Client: The target is a winged helix-turn-helix domain-containing protein from Bacteroidales.

Target sequence: MVTFDGITQNLSARQTDILVLLAQSIGQLVPRDEILDTVWGNSSYANSMSLNVQITYLRHILALDTTVKIISIKKKGYILQITS

Starting minibinder: SPEELAIYQKNMIAMDEVASEFTAAIALLAAGKKSEVAPEDAKSLYDRSAKLVDSYKEMAEKDPDWKEVYEDSVKLHALVKEMRDEVLQ

The two are predicted to dock like this:
């Protein structure tokens, strides 16, 4: 698990759980349903909309560090990428 | 900007709350437990989801990164309205 003091301290529990899940598979696709089931406990349509909001917010926060980005694979899931 | 990030966080928290509460309410309706959904909770969800539509419309007008989120807020509000109407009948 990768945690930064400023980023972790500014994230909700929901957002932290998302970031941790993505970080466990850096560079690999994490399916939307897996994120929803793990973080929300279900993959309801309404919670999938909340996931979209959480990812958009995380991108704005992570934009401060150009080595980290979240890649969206439309309708499939997300990839946390770390480059140097 | 710090002001923009604070707005984004407030709206993100509100969106997650509405989505989670709506999901719980729909589960009750699907189980035949409509009477367990309080009318004031249904009305609160309706009002709060309407405010999210307004907020994300404004955000999407300033930054197209929020356009898809705005569209989702409209869909969520429509679903909440249908749930509220069923609860209030």
């Amino acid at each position: 698990m990768v945690t930064f003091d400023g980023i972790t301290q500014n994230l909700s529990a929901r957002q932290t759980d998302i970031l941790v899940l993505l970080a466990q598979s850096i560079g690999q696709l994490v399916p939307r349903d897996e994120i929803l089931d793990t973080v929300w406990g279900n993959s309801s349509y309404a919670n999938s909309m909340s996931l979209n909001v959480q990812i958009t917010y995380l991108r704005h926060i992570l934009a401060l560090d150009t080595t980290v980005k979240i890649i969206s694979i439309k309708k499939k899931g997300y990839i946390l990428q770390i480059t140097s | 900007s710090p002001e923009e990030l604070a707005i984004y966080q407030k709206n993100m928290i509100a969106m997650d709350e509405v989505a989670s509460e709506f999901t719980a309410a729909i589960a009750l309706l699907a189980a035949g437990k409509k009477s367990e959904v309080a009318p004031e909770d249904a009305k609160s969800l309706y009002d709060r989801s309407a405010k999210l539509v307004d907020s994300y419309k404004e955000m999407a007008e300033k930054d197209p990164d929020w356009k898809e989120v705005y569209e989702d807020s409209v869909k969520l509000h429509a679903l909440v309205k249908e749930m509220r109407d069923e609860v209030l009948q």

Consultant: The structures and binding effects that follow may be plausible, but they are computed, not measured.

Client: The first mutant has glutamate in place of the binder's Asp16 and methionine in place of Glu68. In helix 1, Asp16 forms a salt bridge with the target's Arg14 and hydrogen bonds to its Trp40 and Ser50. Glu68, in helix 3, grazes the target's Asn52.

Consultant: Predicted affinity falls, and no reliable binding pose emerges. Glutamate keeps the charge but is longer, so it may overshoot aspartate's partners. The methionine could also contribute. The starting sequence remains the working design.

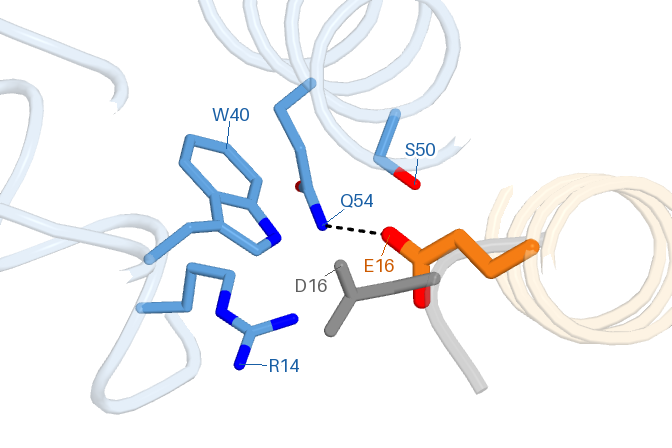
Glutamate (orange) in place of Asp16 (gray), with the target's Arg14, Trp40, Ser50 and Gln54 (blue). Here and below, any dashes link polar atoms that lie close in one sampled model; the text goes by what most predictions agree on, which may be fewer bonds.

Client: What about arginine in place of Met15, valine in place of Asp16 and glutamate in place of Ala19? Met15 lies against the target's Val53, and Ala19 against its Ala46.

Consultant: Predicted binding is much weaker, with no trustworthy pose. Valine cannot make Asp16's polar bonds, and the other mutations put charges against nonpolar partners. Any of these could be responsible.

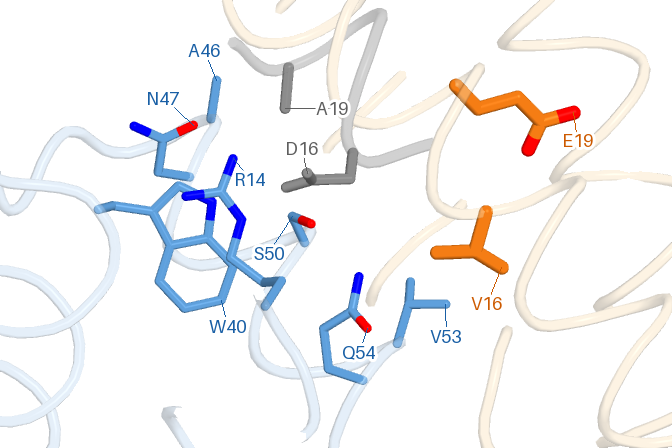
Valine in place of Asp16 and glutamate in place of Ala19, overlaid on the earlier pose near the target's Arg14, Trp40 and Ala46.

Client: Next is phenylalanine in place of Met12, with glutamate in place of Ser35. Met12, in helix 1, touches the target's Gln15, Val53, Gln54 and Tyr57. Ser35 is in a loop, without lasting target contact.

Consultant: That brings a large predicted gain and becomes the working design. Phe12 packs against Val53 and Tyr57, with a backbone hydrogen bond to Gln54. The binder's Pro2 now reaches the target's Leu64, and Leu5 adds contacts with Tyr57 and His60, while the binder's Tyr8 leaves Tyr57. Glu35 makes no steady contact, so the likelier cause is a rigid ring fitting a largely nonpolar patch, though the mutations come together.

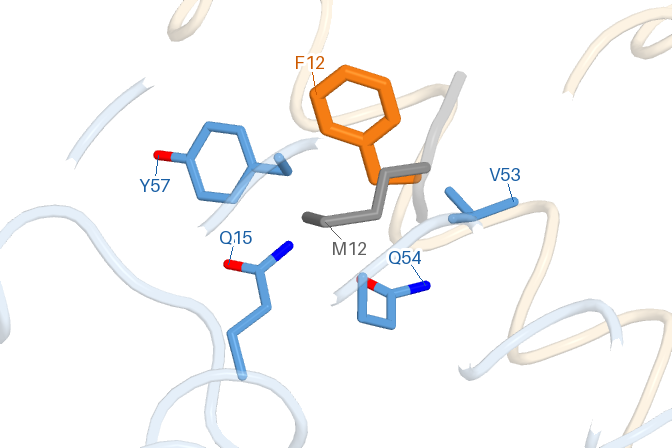
Phenylalanine in place of Met12, with the target's Gln15, Val53, Gln54 and Tyr57.

Client: And glutamine in place of Leu5, with asparagine in place of Asp16? Leu5 rests on the target's Tyr57, His60 and Ile61, while Asp16 still pairs with Arg14.

Consultant: Predicted affinity falls sharply, and the pose is uncertain. Asparagine has aspartate's shape without its charge, so it cannot form the salt bridge. Glutamine also makes a hydrophobic contact polar, so both are suspects.

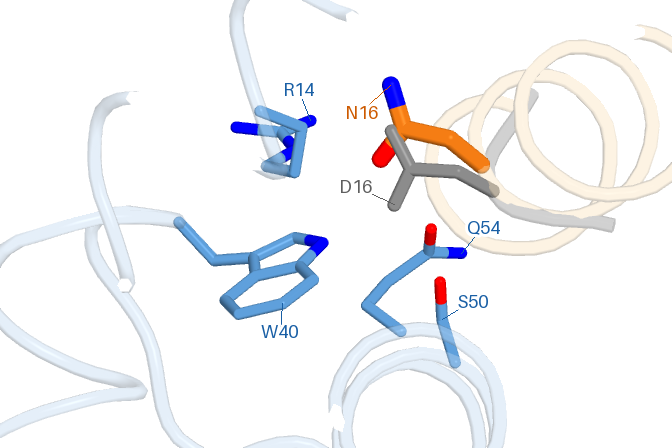
Asparagine in place of Asp16, overlaid on the earlier pose with the target's Arg14, Trp40, Ser50 and Gln54.

Client: Suppose we put methionine in place of Gln9, serine in place of Ala19 and leucine in place of Asp72. Gln9 hydrogen bonds to the target's Asn10 backbone and Gln15, and touches Tyr57. Ala19 meets Ala46. Asp72, in helix 3, touches the target's Met49 and hydrogen bonds to Asn52.

Consultant: The predicted loss is large, and the binder cannot be placed reliably. Methionine and leucine lack the polar groups of the residues they replace, so lost hydrogen bonds are a plausible cause.

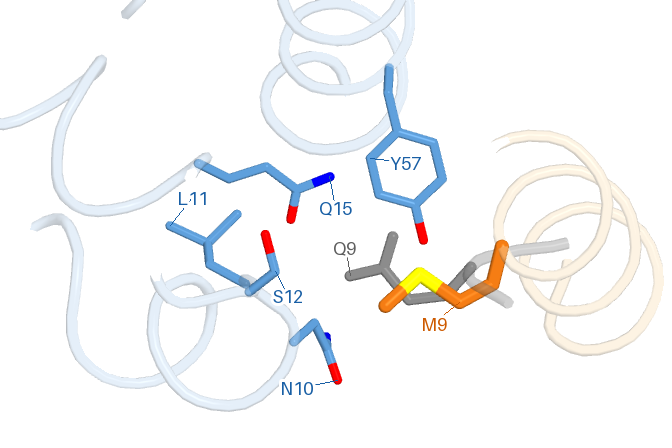
Methionine in place of Gln9, near the target's Asn10, Gln15 and Tyr57.

Client: How about methionine in place of Phe12, and phenylalanine in place of both Asp16 and Asp72? That affects the contacts with the target's Val53 and Tyr57, with Arg14, and with Asn52, respectively.

Consultant: Predicted binding is greatly reduced, without a dependable pose. The ring at position 12 is gone, and bulky nonpolar groups replace small hydrogen-bonding ones. These effects cannot be separated.

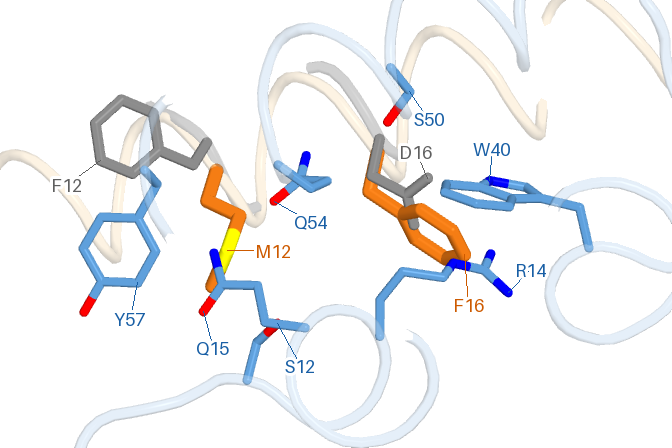
Methionine in place of Phe12 and phenylalanine in place of Asp16, overlaid on the earlier pose near the target's Arg14, Trp40 and Tyr57.

Client: Now take methionine in place of Leu5, tryptophan in place of Phe12 and isoleucine in place of Asp65. Leu5 and Phe12 share the target's Tyr57, and Asp65, in helix 3, hydrogen bonds to its His60.

Consultant: Predicted affinity drops steeply, and no convincing pose is found. Tryptophan may be too large for the space phenylalanine fills, and isoleucine's side chain cannot hydrogen bond to His60.

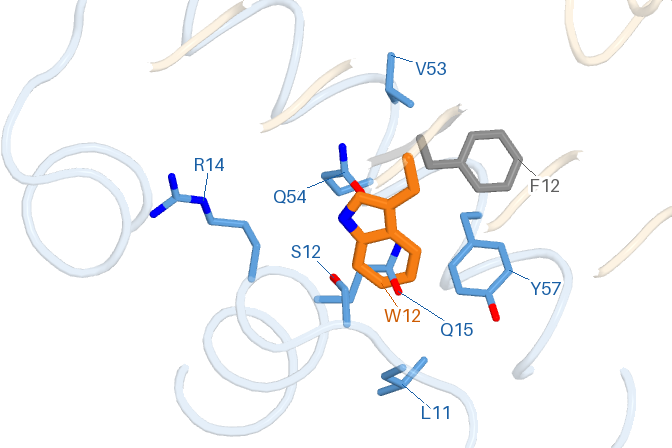
Tryptophan in place of Phe12, overlaid on the earlier pose near the target's Gln15, Val53, Gln54 and Tyr57.

Client: What happens with valine in place of Pro2 and asparagine in place of Ile13? Both are in helix 1, with Pro2 against the target's Leu64 and Ile13 against its Ser12.

Consultant: There is a large predicted loss. Val2 still meets Leu64, Asn13 only brushes Ser12, and the binder's Asp63 gains a hydrogen bond to His60. Such small shifts hardly explain it. Asparagine is less suited to a helix than isoleucine, which may matter.

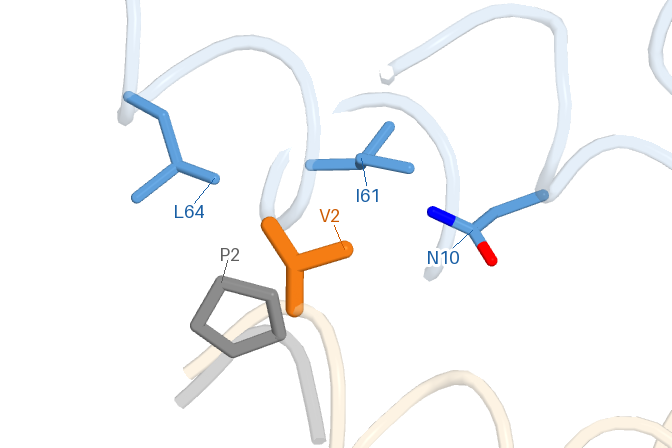
Valine in place of Pro2, with the target's Asn10, Ile61 and Leu64.

Client: Consider tyrosine in place of Met15 and methionine in place of Asp72. Met15 touches the target's Met49 and Val53, and Asp72 its Met49 and Asn52.

Consultant: Predicted binding is far weaker, and the binder sits differently. Tyr15 contacts Met49, Val53 and the target's Thr56, while Met72 moves over to Val53, Gln54 and Tyr57. Losing the Asn52 hydrogen bond or accommodating tyrosine's hydroxyl might favor this rearrangement.

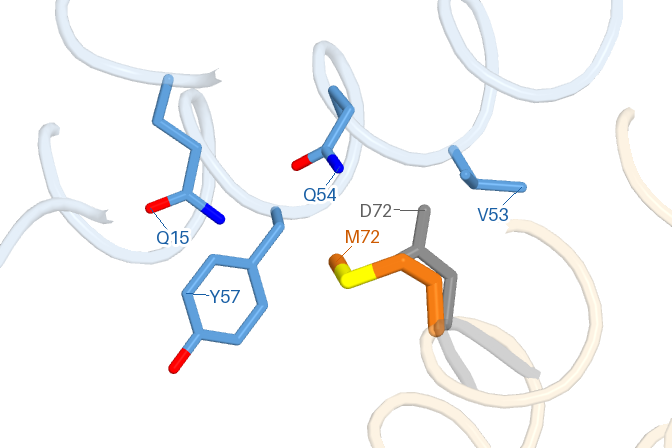
Methionine in place of Asp72, with the earlier binder overlaid on the new pose near the target's Val53, Gln54 and Tyr57.

Client: And serine in place of Gln9, methionine in place of Ile13 and glutamate in place of Asp16? The originals engage the target's Asn10 and Gln15, its Ser12, and its Arg14, Trp40 and Ser50, respectively.

Consultant: Predicted affinity falls a long way, leaving the pose unresolved. Serine is probably too short for glutamine's hydrogen bonds. Glu16 again accompanies a loss, suggesting that charge alone is not enough there.

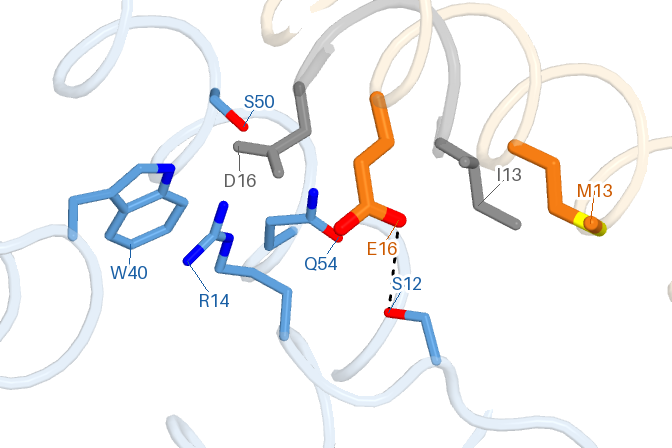
Glutamate in place of Asp16 and methionine in place of Ile13, near the target's Ser12, Arg14, Trp40 and Ser50.

Client: What of valine in place of Ala19 and arginine in place of the binder's Tyr56? Ala19 sits against the target's Ala46, and Tyr56, in helix 2, just skims its Val53.

Consultant: Predicted binding is much reduced, with no credible pose. Branched valine may crowd a close approach between the proteins, or losing tyrosine may disturb the binder's own packing.

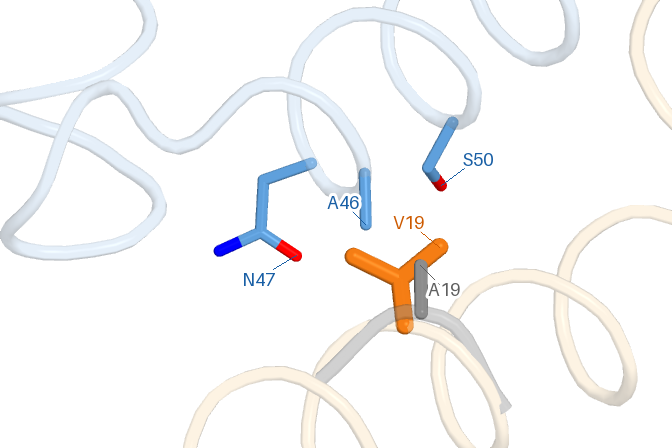
Valine in place of Ala19, overlaid on the earlier pose with the target's Ala46, Asn47 and Ser50.

Client: Another mutant has threonine in place of Asp16, isoleucine in place of Ser20 and tryptophan in place of Leu76. Asp16 and Ser20 both bond to the target's Arg14. Leu76, in helix 3, lightly touches its Ala46 and Met49.

Consultant: It shows a heavy predicted loss, and its placement is uncertain. Arg14 is left without the binder's carboxylate or serine hydroxyl, which is probably costly. Tryptophan's bulk could add to that.

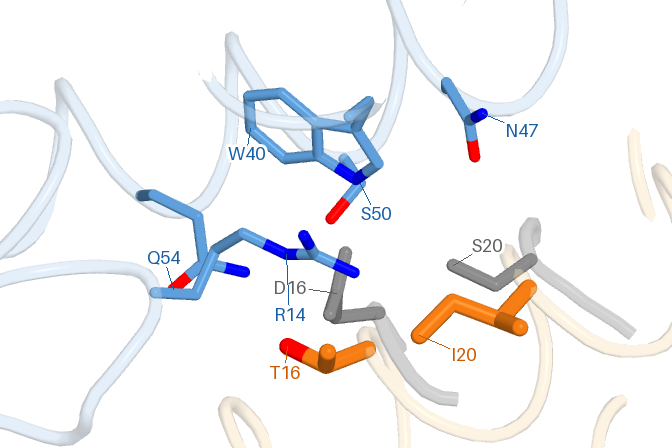
Threonine in place of Asp16 and isoleucine in place of Ser20, overlaid on the earlier pose near the target's Arg14, Trp40 and Ser50.

Client: How does the binder fare with tryptophan in place of Leu5, leucine in place of Phe12 and valine in place of Ala19? Leu5 covers the target's Tyr57, His60 and Ile61, Phe12 its Val53 and Tyr57, and Ala19 its Ala46.

Consultant: Predicted affinity is far lower. Trp5 keeps the same partners, and Val19 adds Ser50. Leu12 touches Gln15, Gln54 and Tyr57 but misses Val53. The binder's Tyr56 gains a hydrogen bond to Tyr57, while Pro2, Gln9 and Ile13 lose packing contacts. The changed side-chain sizes may seat helix 1 less snugly.

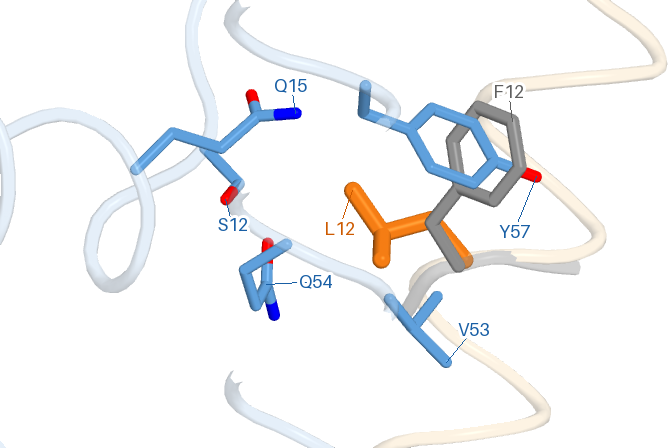
Leucine in place of Phe12, near the target's Gln15, Val53, Gln54 and Tyr57.

Client: Then methionine in place of Leu5, with valine in place of Leu79? Leu5 has those same partners, and Leu79, in helix 3, leans on the target's Tyr45.

Consultant: Predicted binding is essentially unchanged, so the working design stays. Met5 keeps Tyr57 and His60 but not Ile61, and Val79 has no steady contact. The Ile61 and Tyr45 contacts seem dispensable here. This also suggests Met5 was not the main problem when it accompanied Trp12 and Ile65.

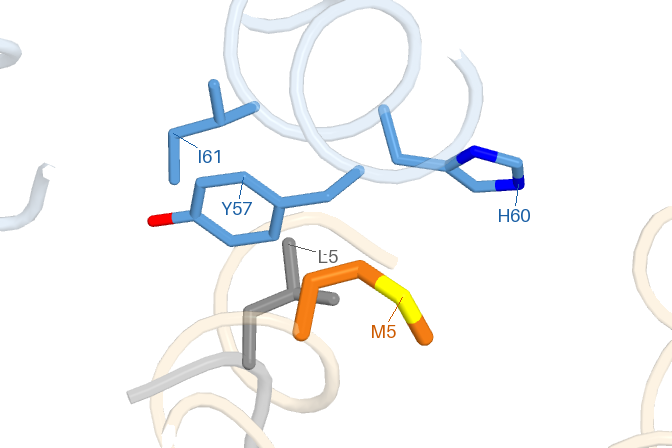
Methionine in place of Leu5, with the target's Tyr57, His60 and Ile61.

Client: What about glutamate in place of Leu5, phenylalanine in place of Met15 and serine in place of Glu35? Leu5 is by the target's His60, Met15 lies on its Met49 and Val53, and Glu35 has no regular partner.

Consultant: Predicted affinity rises, making this the working design. Phe15 spans Met49, Ser50 and Val53, and Glu5 hydrogen bonds to His60. The binder's Asp65 lets go of His60 as Tyr8 meets it, and Pro2 leaves Leu64. Ser35 has no steady contact. A ring without tyrosine's hydroxyl plausibly suits the Met49 and Val53 surface, though its contribution is not isolated.

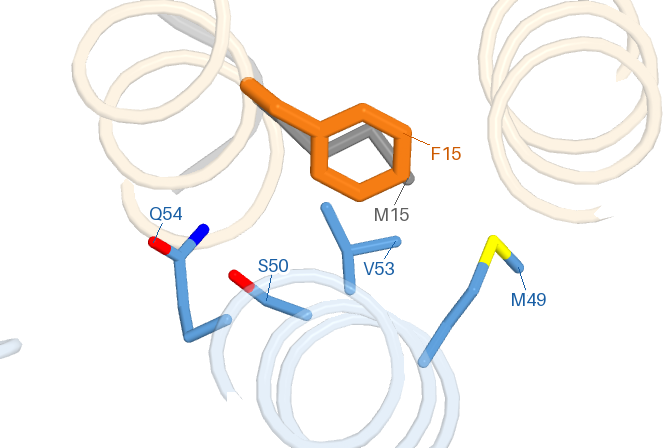
Phenylalanine in place of Met15, with the target's Met49, Ser50, Val53 and Gln54.

Client: Now leucine in place of Glu5, with glutamate in place of Lys43. Glu5 bonds to the target's His60, while Lys43, in helix 2, makes no lasting target contact.

Consultant: Predicted binding is improved, and both mutations join the working design. Leu5 packs against Tyr57, His60 and Ile61, with a backbone hydrogen bond to Tyr57. Pro2 regains Leu64, Asp65 regains His60 and Leu76 settles against Met49, although Tyr8 and Asp72 each give up some packing. Leucine probably covers this patch better and frees His60 for Asp65. Glu43 has no steady partner, but an indirect charge effect is possible.

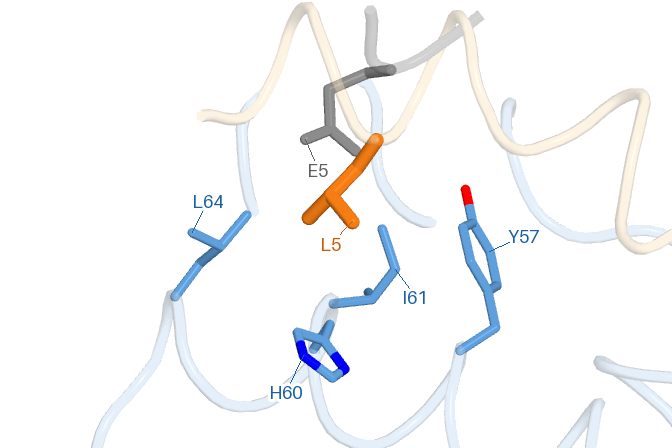
Leucine in place of Glu5, with the target's Tyr57, His60, Ile61 and Leu64.

Client: And phenylalanine in place of Leu5, tyrosine in place of Phe12 and leucine in place of Phe22? Leu5 and Phe12 both contact the target's Tyr57, and Phe22, in helix 1, touches its Ala46.

Consultant: Predicted binding is much weaker. Phe5 merely brushes the target's Asn10, and Leu22 scarcely reaches Ala46. Tyr12 contacts the target's Ser12, Gln15 and Tyr57 but not Val53. Pro2 and Gln9 lose contacts too. Extra bulk at position 5 or the hydroxyl at 12 may displace helix 1.

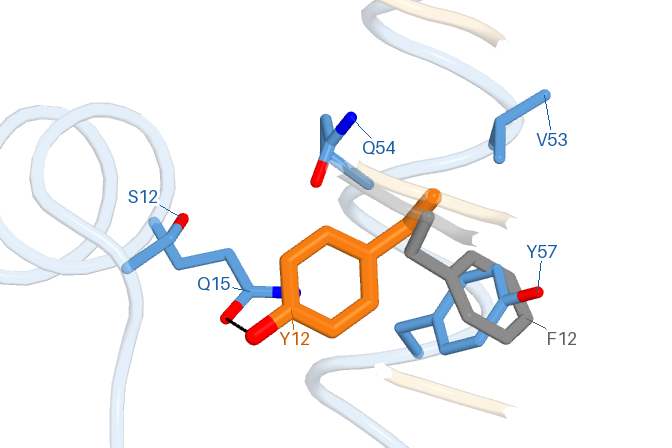
Tyrosine in place of Phe12, near the target's Ser12, Gln15, Val53 and Tyr57.

Client: Which design comes out best overall?

Consultant: The working design, which differs from the start by Phe12, Phe15 and Glu43. Its predicted binding is far stronger, and its interface is modelled with confidence.

Final sequence: SPEELAIYQKNFIAFDEVASEFTAAIALLAAGKKSEVAPEDAESLYDRSAKLVDSYKEMAEKDPDWKEVYEDSVKLHALVKEMRDEVLQ

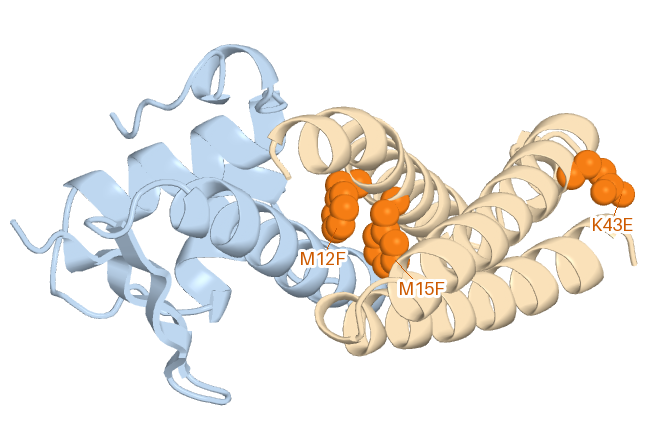
The final complex, with the target pale blue, the binder pale orange and side chains that differ from the start as orange spheres.

Client: So what does this target want from a binder?

Consultant: The predictions favor a helix 1 that combines hydrophobic packing with well-placed polar groups. Phenylalanines at binder positions 12 and 15 cover the target's Met49, Val53 and Tyr57. Leucine at 5 fits against Tyr57 and His60, with methionine apparently tolerated. Asp16 and Ser20 engage the target's Arg14, Gln9 bonds to its Asn10 and Gln15, and a small Ala19 faces its Ala46. In helix 3, Asp65 bonds to His60, while Trp66 and Val69, never varied, pack around the target's Thr56.

The predictions disfavor replacing Asp16, even with glutamate or asparagine. They also argue against aromatics at 5, larger residues at 19, hydrophobic residues at 72, and tyrosine, tryptophan, leucine or methionine at 12. Every mutant carries several mutations, so these preferences are inferred from combinations.